The target is the soluble secreted antigen MPT53 from Actinomycetes.

Target sequence: MLLAVLLIAGCGSRTPAEGTQLDFTAQTLDGRPFSGASLAGRPAVLWFWAPWCPTCQKEAPLVAQVAAANPAVTFVGVGARDQPDALQEFAAKYGVEGFTELADTDAAVWARFGVTRQPAYAFISPGGEVEVVKGSLSEAELSARVQALKNS

Starting binder sequence: DELDKEFKNLDFNEENVKKFFRKAFRKLYKVLDEIYELIDEEEAEELQESVAKFMKRFRKYYKKGNYKKAYRVYKRFEKKLEKLLKKFEKLNQ

Predicted starting complex, target first:
């Protein structure tokens, strides 16, 4: 009786995961862990900034204003391109401590969203669909996108 | 250059060091942004990985207060970026 055993050599190391864009971890400005997975299920806005960026400095109070007006939308700032102490100084000075701020000093979160230059935004639907907008937004443009996101 | 002169005369306290390196990073990232305008997406991804390694190395010395080594790491990377910019500007002629 011939026993034919088909041995399939699985050459799978740990599968390099094509993770979702929300499958990441980071640190907040005060050093607490943050999970990108926590953004699922609600509309979210990521705002990408650098502390020495004049456009980011001008934009910060507008972002804070729109965030405060839309508590159903999760706002997360993603600071990079300087050291944590400079990121903390920016957030305090320009009034963006009212929502979660990430210290993305090695730009890992920026890279995950394909962001290479500040300012930028990622609009994340409750279902996890992401639209990245590179560049500055006016308060009106940001508000309109936030309303569209809430209706998605 | 101007950053070298400023660093030589820098009185190391938290305020002065933060102001100096904020200026240095603004200068570095202006050069980086010029390079990004000249390269494709694959080259940009590779460069972004190089920037991440630089920032990690810089932070190692900066957080320990070894500002001389932090500046040395910064200057080596600044020179690397200036060479890359010249290379890609020539390729786009």
């Amino acid at each position: 009786m011939l026993l034919a055993v088909l041995l399939i050599a699985g050459c799978g190391s740990r599968t390099p995961a094509e993770g979702t864009q929300l499958d990441f971890t980071a640190q907040t400005l005060d050093g607490r862990p943050f999970s990108g997975a926590s953004l699922a299920g609600r509309p979210a806005v990521l705002w990408f900034w650098a502390p020495w960026c004049p456009t980011c400095q001008k934009e910060a109070p507008l972002v804070a204003q729109v965030a405060a007006a839309n508590p159903a939308v999760t706002f997360v700032g993603v600071g990079a391109r300087d050291q944590p102490d400079a990121l903390q100084e920016f957030a305090a000075k320009y009034g963006v401590e009212g929502f979660t701020e990430l210290a993305d000093t090695d730009a890992a979160v920026w890279a995950r969203f394909g962001v290479t230059r500040q300012p930028a935004y990622a609009f994340i639907s409750p279902g996890g669909e992401v639209e990245v907008v590179k560049g500055s937004l006016s308060e009106a443009e940001l508000s309109a996108r936030v309303q569209a996101l809430k209706n998605s | 250059d101007e950053l070298d002169k400023e660093f030589k005369n820098l009185d190391f306290n938290e305020e002065n060091v933060k102001k100096f390196f904020r200026k240095a990073f603004r200068k570095l990232y202006k050069v980086l942004d010029e390079i990004y305008e000249l390269i494709d997406e694959e080259e940009a991804e590779e460069l972004q990985e190089s920037v991440a390694k630089f920032m990690k190395r810089f932070r190692k010395y900066y957080k320990k207060g070894n500002y001389k080594k932090a500046y040395r790491v910064y200057k080596r990377f600044e020179k690397k970026l200036e060479k890359l910019l010249k290379k890609f500007e020539k390729l786009n002629q």

All structures and binding outcomes described here are computed predictions, not measurements.

The first variant changes the binder's Y to F at position 29 and E to D at position 45, and computed binding goes up. In helix 2, F29 lies against the target's W52 and R81 just as the tyrosine did, which suggests that the ring serves this site without needing a hydroxyl. Position 45, in helix 3, has no lasting contact with the target in either form. The contacts do not explain the gain. With both changes kept, this variant becomes the parent sequence, the best design so far and the basis for further changes.

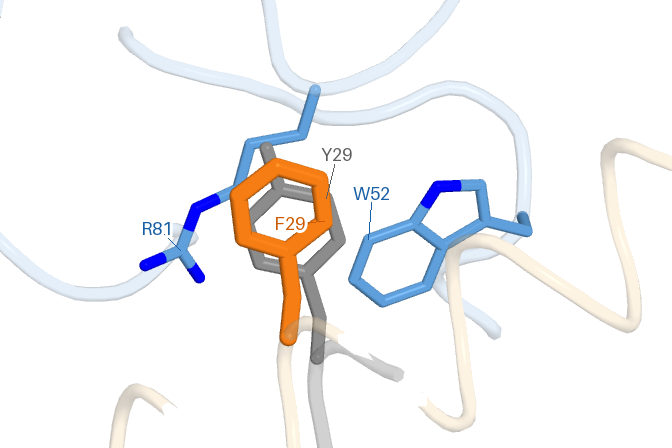
Y to F at position 29 beside the target's W52 and R81, with the old side chain in gray, the new one in orange and target residues in blue. Dashes in these pictures mark polar contacts in a single prediction; the description keeps to bonds found in a majority of the models.

Changing D to P at position 33 and Y to H at position 36 brings a large predicted loss. In the parent sequence, D33 forms salt bridges with the target's R81 and R117, and Y36 rests on its T116. The variant cannot be placed on the target with confidence. Proline removes the negative charge and may also distort helix 2.

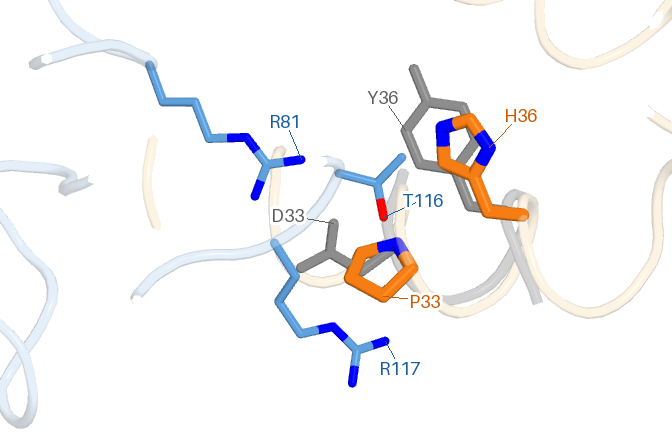
D to P at position 33 and Y to H at position 36, overlaid on the parent pose near the target's R81, T116 and R117.

With Y to H at position 36, Q to N at position 48 and A to N at position 52, predicted binding is much weaker. Binder residue 36 shifts from the target's T116 to R117, and N52 only grazes the target's D106 and A107. Q48 had reached from helix 3 to hydrogen bond with the target backbone at D106 and A107 and to touch A111, whereas N48 lies against T116. The shorter amide may lack the necessary reach.

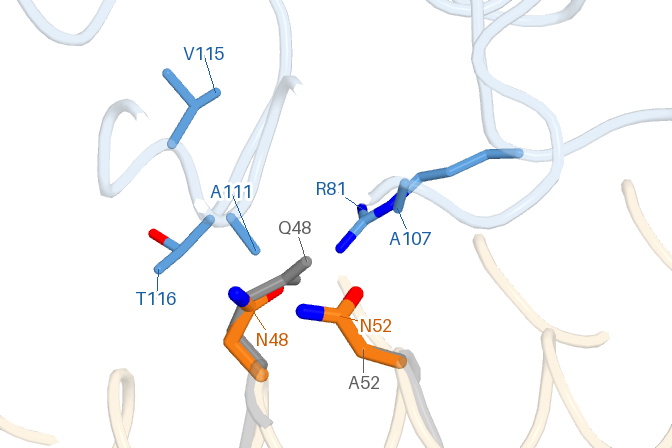
Q to N at position 48 and A to N at position 52, with the old binder overlaid on the new pose near the target's R81, A107, A111, V115 and T116.

R to L at position 26, paired with D to H at position 33, comes out far behind in the prediction. No reliable binding mode emerges. The binder gives up an arginine that lay along the target's W52 and P54, as well as the aspartate that paired with R81 and R117. Histidine offers those arginines no negative charge, a plausible contributor to the loss.

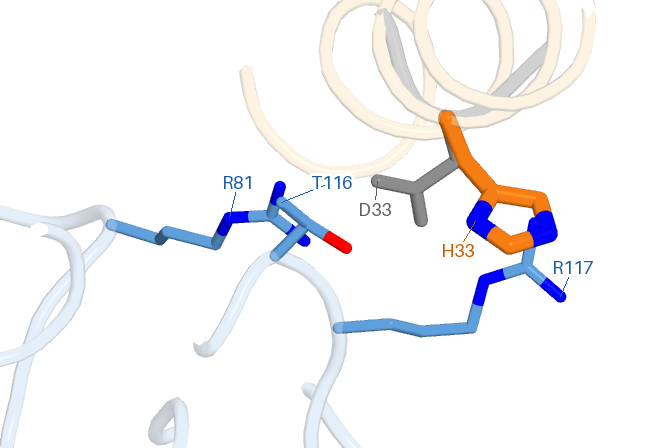
D to H at position 33, overlaid on the parent pose near the target's R81, T116 and R117.

When E changes to K at position 15 and R to I at position 22, the modelled interface deteriorates sharply. Both sites are in helix 2 near the target's E89: E15 brings a like charge close to it, while R22 forms a salt bridge with it and leans on W52. Lysine should relieve the repulsion, yet the variant's placement is uncertain. Branched isoleucine may cover the tryptophan less well than the broad, flat end of arginine.

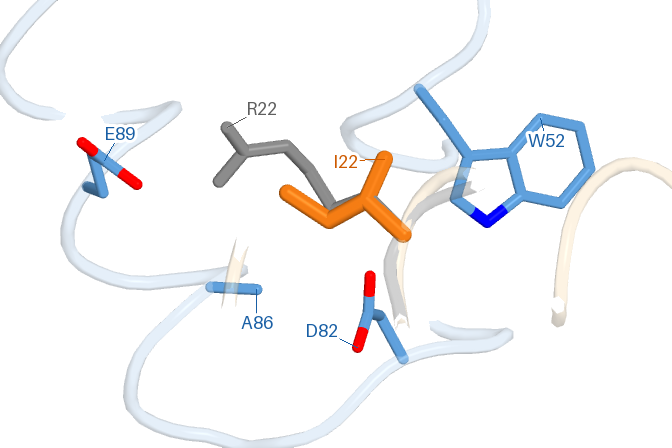
R to I at position 22, overlaid on the parent pose near the target's W52, D82, A86 and E89.

The next variant combines R to F at position 26, Y to F at position 36 and F to Q at position 58, and computed binding goes down. F26 and F36 retain their predecessors' partners, while Q58 replaces packing against the target's Q83 with a hydrogen bond. Elsewhere the binder's R59 gains polar contacts with the target's T105 and D106, but its Q48 leaves A111 and its Y62 stops packing against D85. The new polar contacts apparently do not make up for the lost packing.

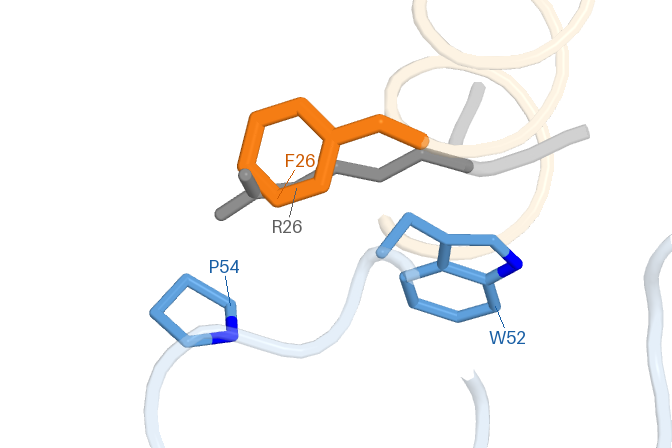
R to F at position 26 beside the target's W52 and P54.

A large predicted loss follows from R to I at position 26, D to Y at position 33 and M to L at position 55. The binder has no dependable pose. In the parent sequence these positions meet the target's W52 and P54, its R81 and R117, and its D82, respectively. Bulky, neutral tyrosine cannot form the aspartate's salt bridges, although the other two changes may share the blame.

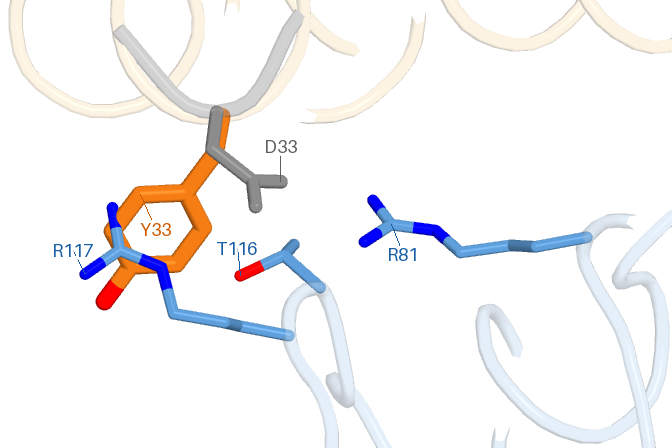
D to Y at position 33, overlaid on the parent pose near the target's R81, T116 and R117.

Changing R to K at position 22, F to W at position 25 and Y to E at position 36 makes predicted binding much weaker. K22 keeps the salt bridge to the target's E89 but no longer touches W52, W25 adds a hydrogen bond to D82, and E36 moves from T116 to R117. The binder's E41 gains a salt bridge with the target's K134, but its R26 leaves W52 and P54 and its D33 loses the salt bridge to R81. Covering the target's W52 may matter more than adding polar bonds.

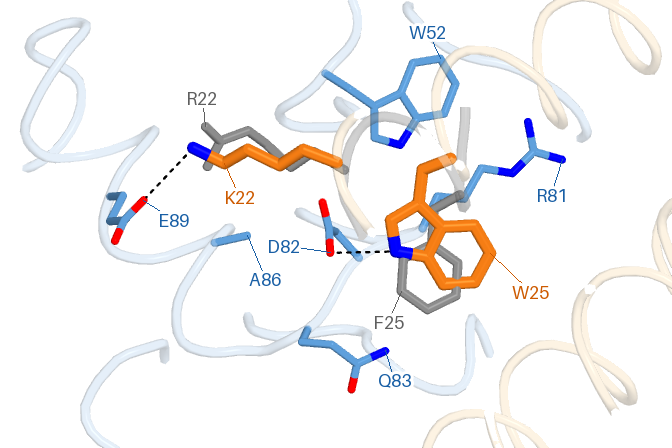
F to W at position 25 and R to K at position 22, beside the target's W52, R81, D82, Q83, A86 and E89.

With Y to F at position 36 and Y to L at position 62, the modelled interface deteriorates severely. The prediction finds no convincing placement. Y62, in helix 3, had lain against the target's Q83 and D85 and hydrogen bonded to D85, a bond leucine cannot make. Since F36 still reached the target's T116 in an earlier variant, position 62 is the likelier cause.

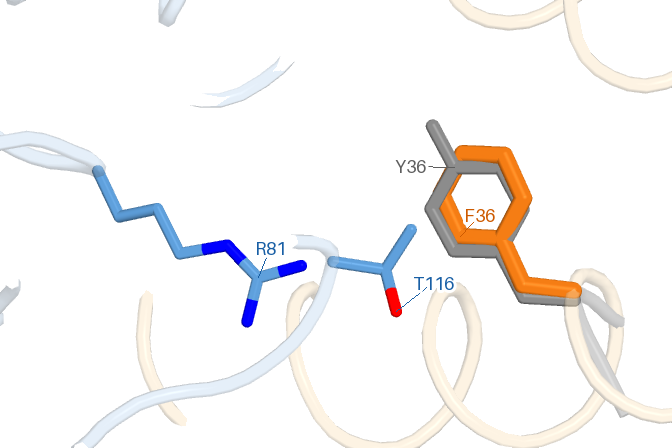
Y to F at position 36, overlaid on the parent pose near the target's R81 and T116.

F to D at position 29, F to Q at position 58 and Y to N at position 62 together send computed binding far down. The pose is again unresolved. The rings that met the target's W52 and R81 from helix 2, and its Q83 and D85 from helix 3, all give way to smaller polar groups. Aspartate could in principle pair with R81, but it probably cannot replace a broad packing surface.

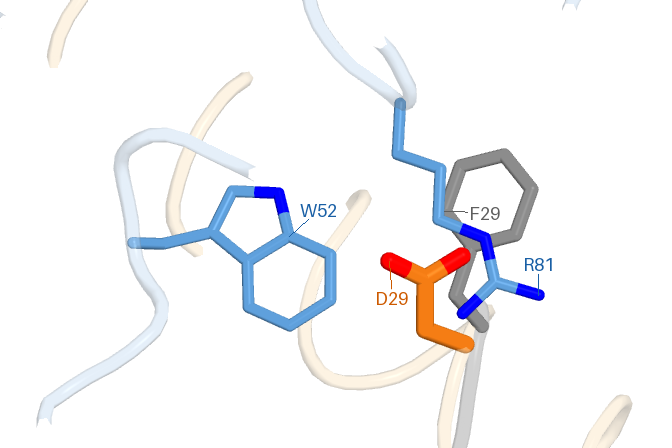
F to D at position 29, overlaid on the parent pose near the target's W52 and R81.

A variant with R to K at position 26, Y to H at position 36 and A to N at position 52 comes out ahead in the prediction. K26 stays against the target's W52 but releases P54, H36 rests on T116, and N52 brushes D106 and A107. The binder's Q48 loses its contact with A111. These contacts offer no clear reason for the gain, and all three changes enter the parent sequence. H36 and N52 appeared together in an earlier loss, which now points toward the N48 that accompanied them.

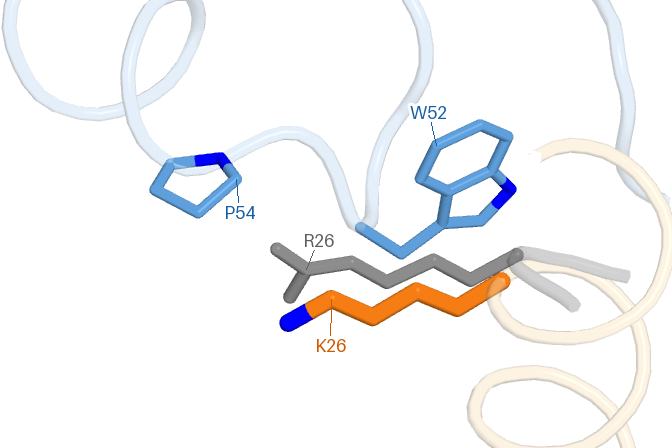
R to K at position 26 beside the target's W52 and P54.

Predicted binding is much weaker after changing K to L at position 27 and Q to N at position 48. Position 27 makes no persistent target contact either way. Q48 only grazes the target's A107 in this parent sequence, and N48 instead skims A111, V115 and T116. The binder's K56 gains contact with D106, but its D33 loses the salt bridge to R117, R59 leaves P84, and Y62 stops packing against D85. Shortening residue 48 may alter how the whole binder sits.

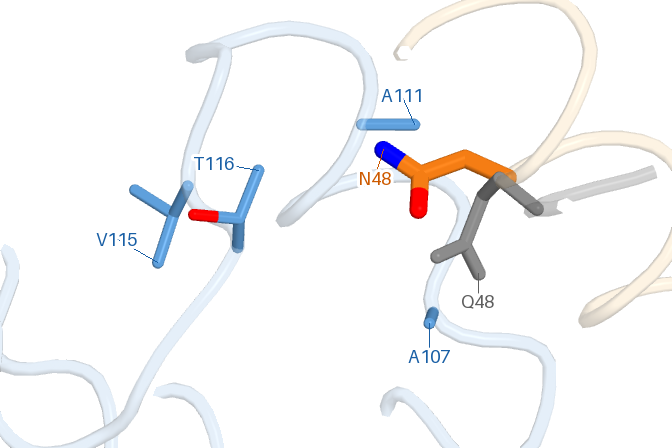
Q to N at position 48 beside the target's A107, A111, V115 and T116.

Changing R to F at position 22, F to W at position 25 and L to Y at position 32 yields a predicted gain. F22 gives up the salt bridge to the target's E89 and lies against P51 and W52, while W25 touches both W52 and D82. Where L32 scarcely reached the target's R81, Y32 packs against it and hydrogen bonds to it and to the T116 backbone. The binder's H36 also gains a hydrogen bond to T116, and its K18 meets A86. Wider aromatic coverage and the new hydrogen bonds plausibly outweigh the costs, which include D33's salt bridge to R81 and M55's contact with D82. All three changes are carried forward.

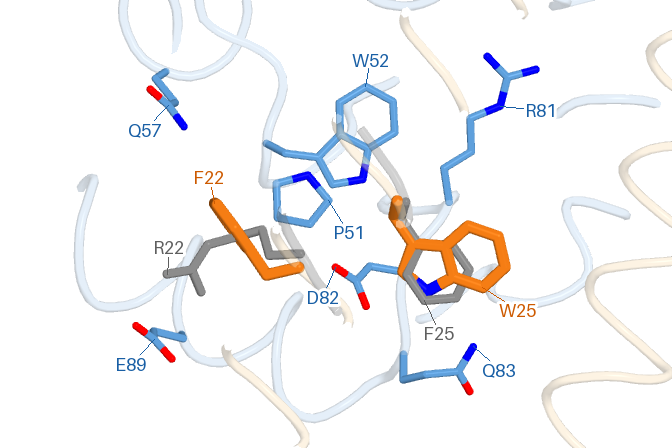
R to F at position 22 and F to W at position 25, beside the target's P51, W52, Q57, R81, D82, Q83 and E89.

W to K at position 25 with A to S at position 44 falls far behind in the prediction. No trustworthy pose is found. The binder's A44 had only a marginal contact with the target's T116, whereas W25 lay against W52 and D82. Lysine might complement the charge of D82, but the result suggests that this site needs a ring.

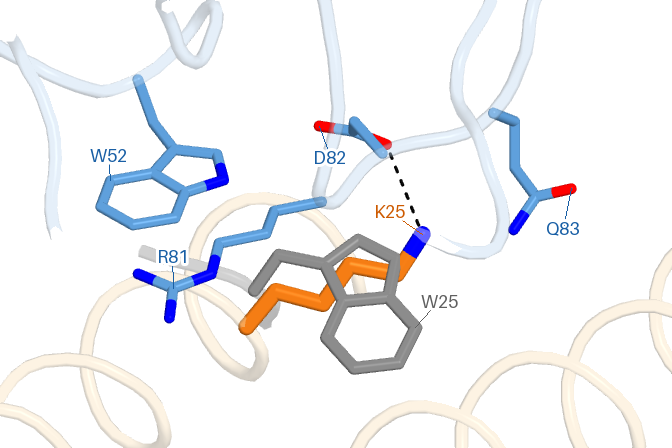
W to K at position 25 beside the target's W52, R81, D82 and Q83.

Computed binding drops steeply with K to M at position 26, K to N at position 56 and R to Q at position 59. The variant lacks a well-defined placement. In the parent sequence, K26 lies on the target's W52, K56 on D106, and R59 on Q83 and T105. Each change removes a positive charge, which could weaken attraction to a surface rich in aspartates.

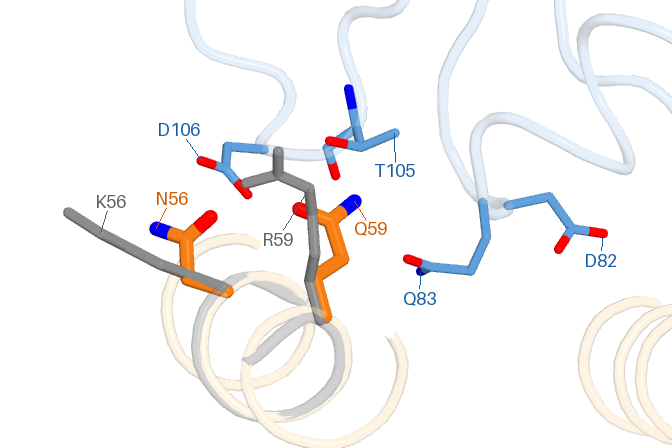
R to Q at position 59 and K to N at position 56, overlaid on the parent pose near the target's D82, Q83, T105 and D106.

The combination of F to W at position 21, Q to E at position 48 and Y to W at position 62 gives a large predicted loss. Its pose is too uncertain to interpret. F21 had hardly touched the target's D82, but Q48 now hydrogen bonds to R81 and the V115 backbone in the parent sequence. Glutamate cannot donate a hydrogen bond to a backbone carbonyl, and tryptophan may not reproduce the bond from Y62 to the target's D85.

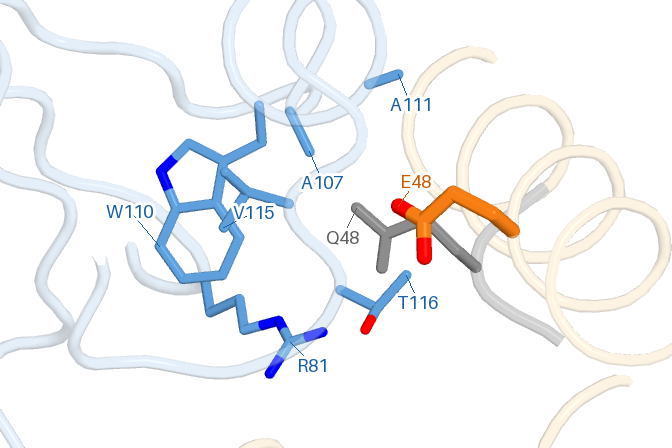
Q to E at position 48 beside the target's R81, A107, W110, A111, V115 and T116.

With W to F at position 25 and E to K at position 34, the modelled interface improves. F25, the starting residue, keeps the contacts with the target's W52 and D82, and the binder's M55 regains D82. Position 34 has no regular target contact before or after. The smaller ring may leave more room for M55, though the charge reversal could also contribute. Both changes join the parent sequence.

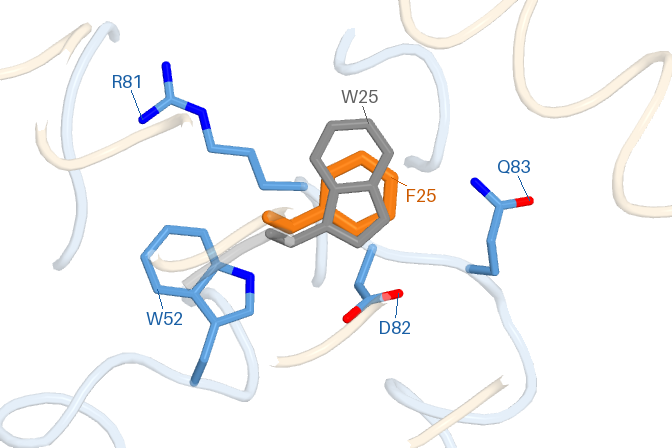
W to F at position 25 beside the target's W52, R81, D82 and Q83.

Changing Y to R at position 32 and F to Y at position 58 leaves predicted binding much weaker. The binder cannot be positioned reliably. Y32 had packed against and hydrogen bonded to the target's R81 and T116, so arginine would put a positive charge beside R81. Repulsion is a reasonable inference, although adding a hydroxyl to F58, which lies against the target's Q83, may also hurt.

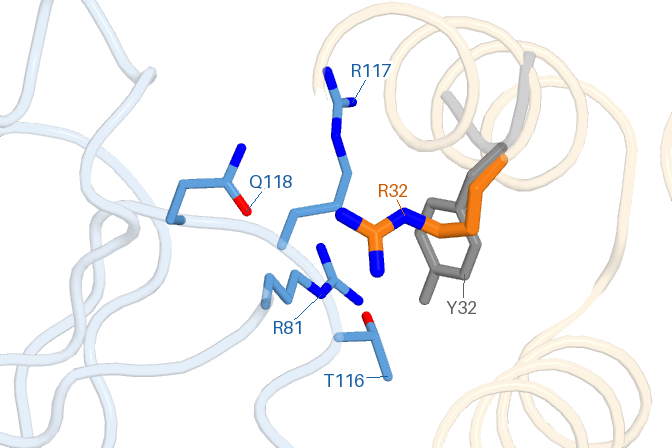
Y to R at position 32, overlaid on the parent pose near the target's R81, T116, R117 and Q118.

The best design overall is the parent sequence that gained F25 and K34. It has a confidently modelled interface and comes out far ahead of the starting binder in the prediction. It differs from the start by F22, K26, F29, Y32, K34, H36, D45 and N52.

Final binder sequence: DELDKEFKNLDFNEENVKKFFFKAFKKLFKVYDKIHELIDEEEADELQESVNKFMKRFRKYYKKGNYKKAYRVYKRFEKKLEKLLKKFEKLNQ

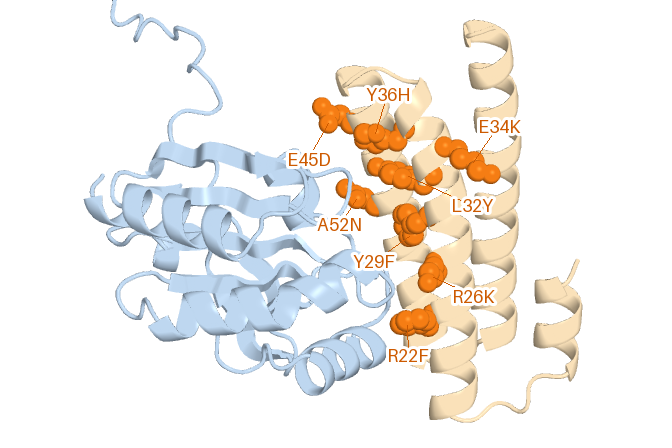
The final complex, with the target in pale blue, the binder in pale orange and side chains that differ from the start as orange spheres.

Because changes always came in groups, the preferences at single positions remain inferences. In helix 2, the predictions favor aromatic rings at binder positions 22, 25 and 29 around the target's W52, with a long, positively charged side chain at 26. They favor a tyrosine at 32 that bonds to the target's R81 and T116 backbone, an aspartate at 33 facing R117, and a ring at 36, where histidine can hydrogen bond to T116.

In helix 3, the predictions favor a full-length glutamine at 48 near the target's R81 and T116, methionine at 55 against R81 and D82, and basic residues at 56 and 59 near D106 and Q83. Phenylalanine at 58 covers the target's Q83, and tyrosine at 62 adds both packing and a hydrogen bond at D85. They disfavor replacing these rings with small polar or charged groups, making position 26 hydrophobic, removing the charge at 33, shortening or charging residue 48, and putting a positive charge at 32 beside the target's R81.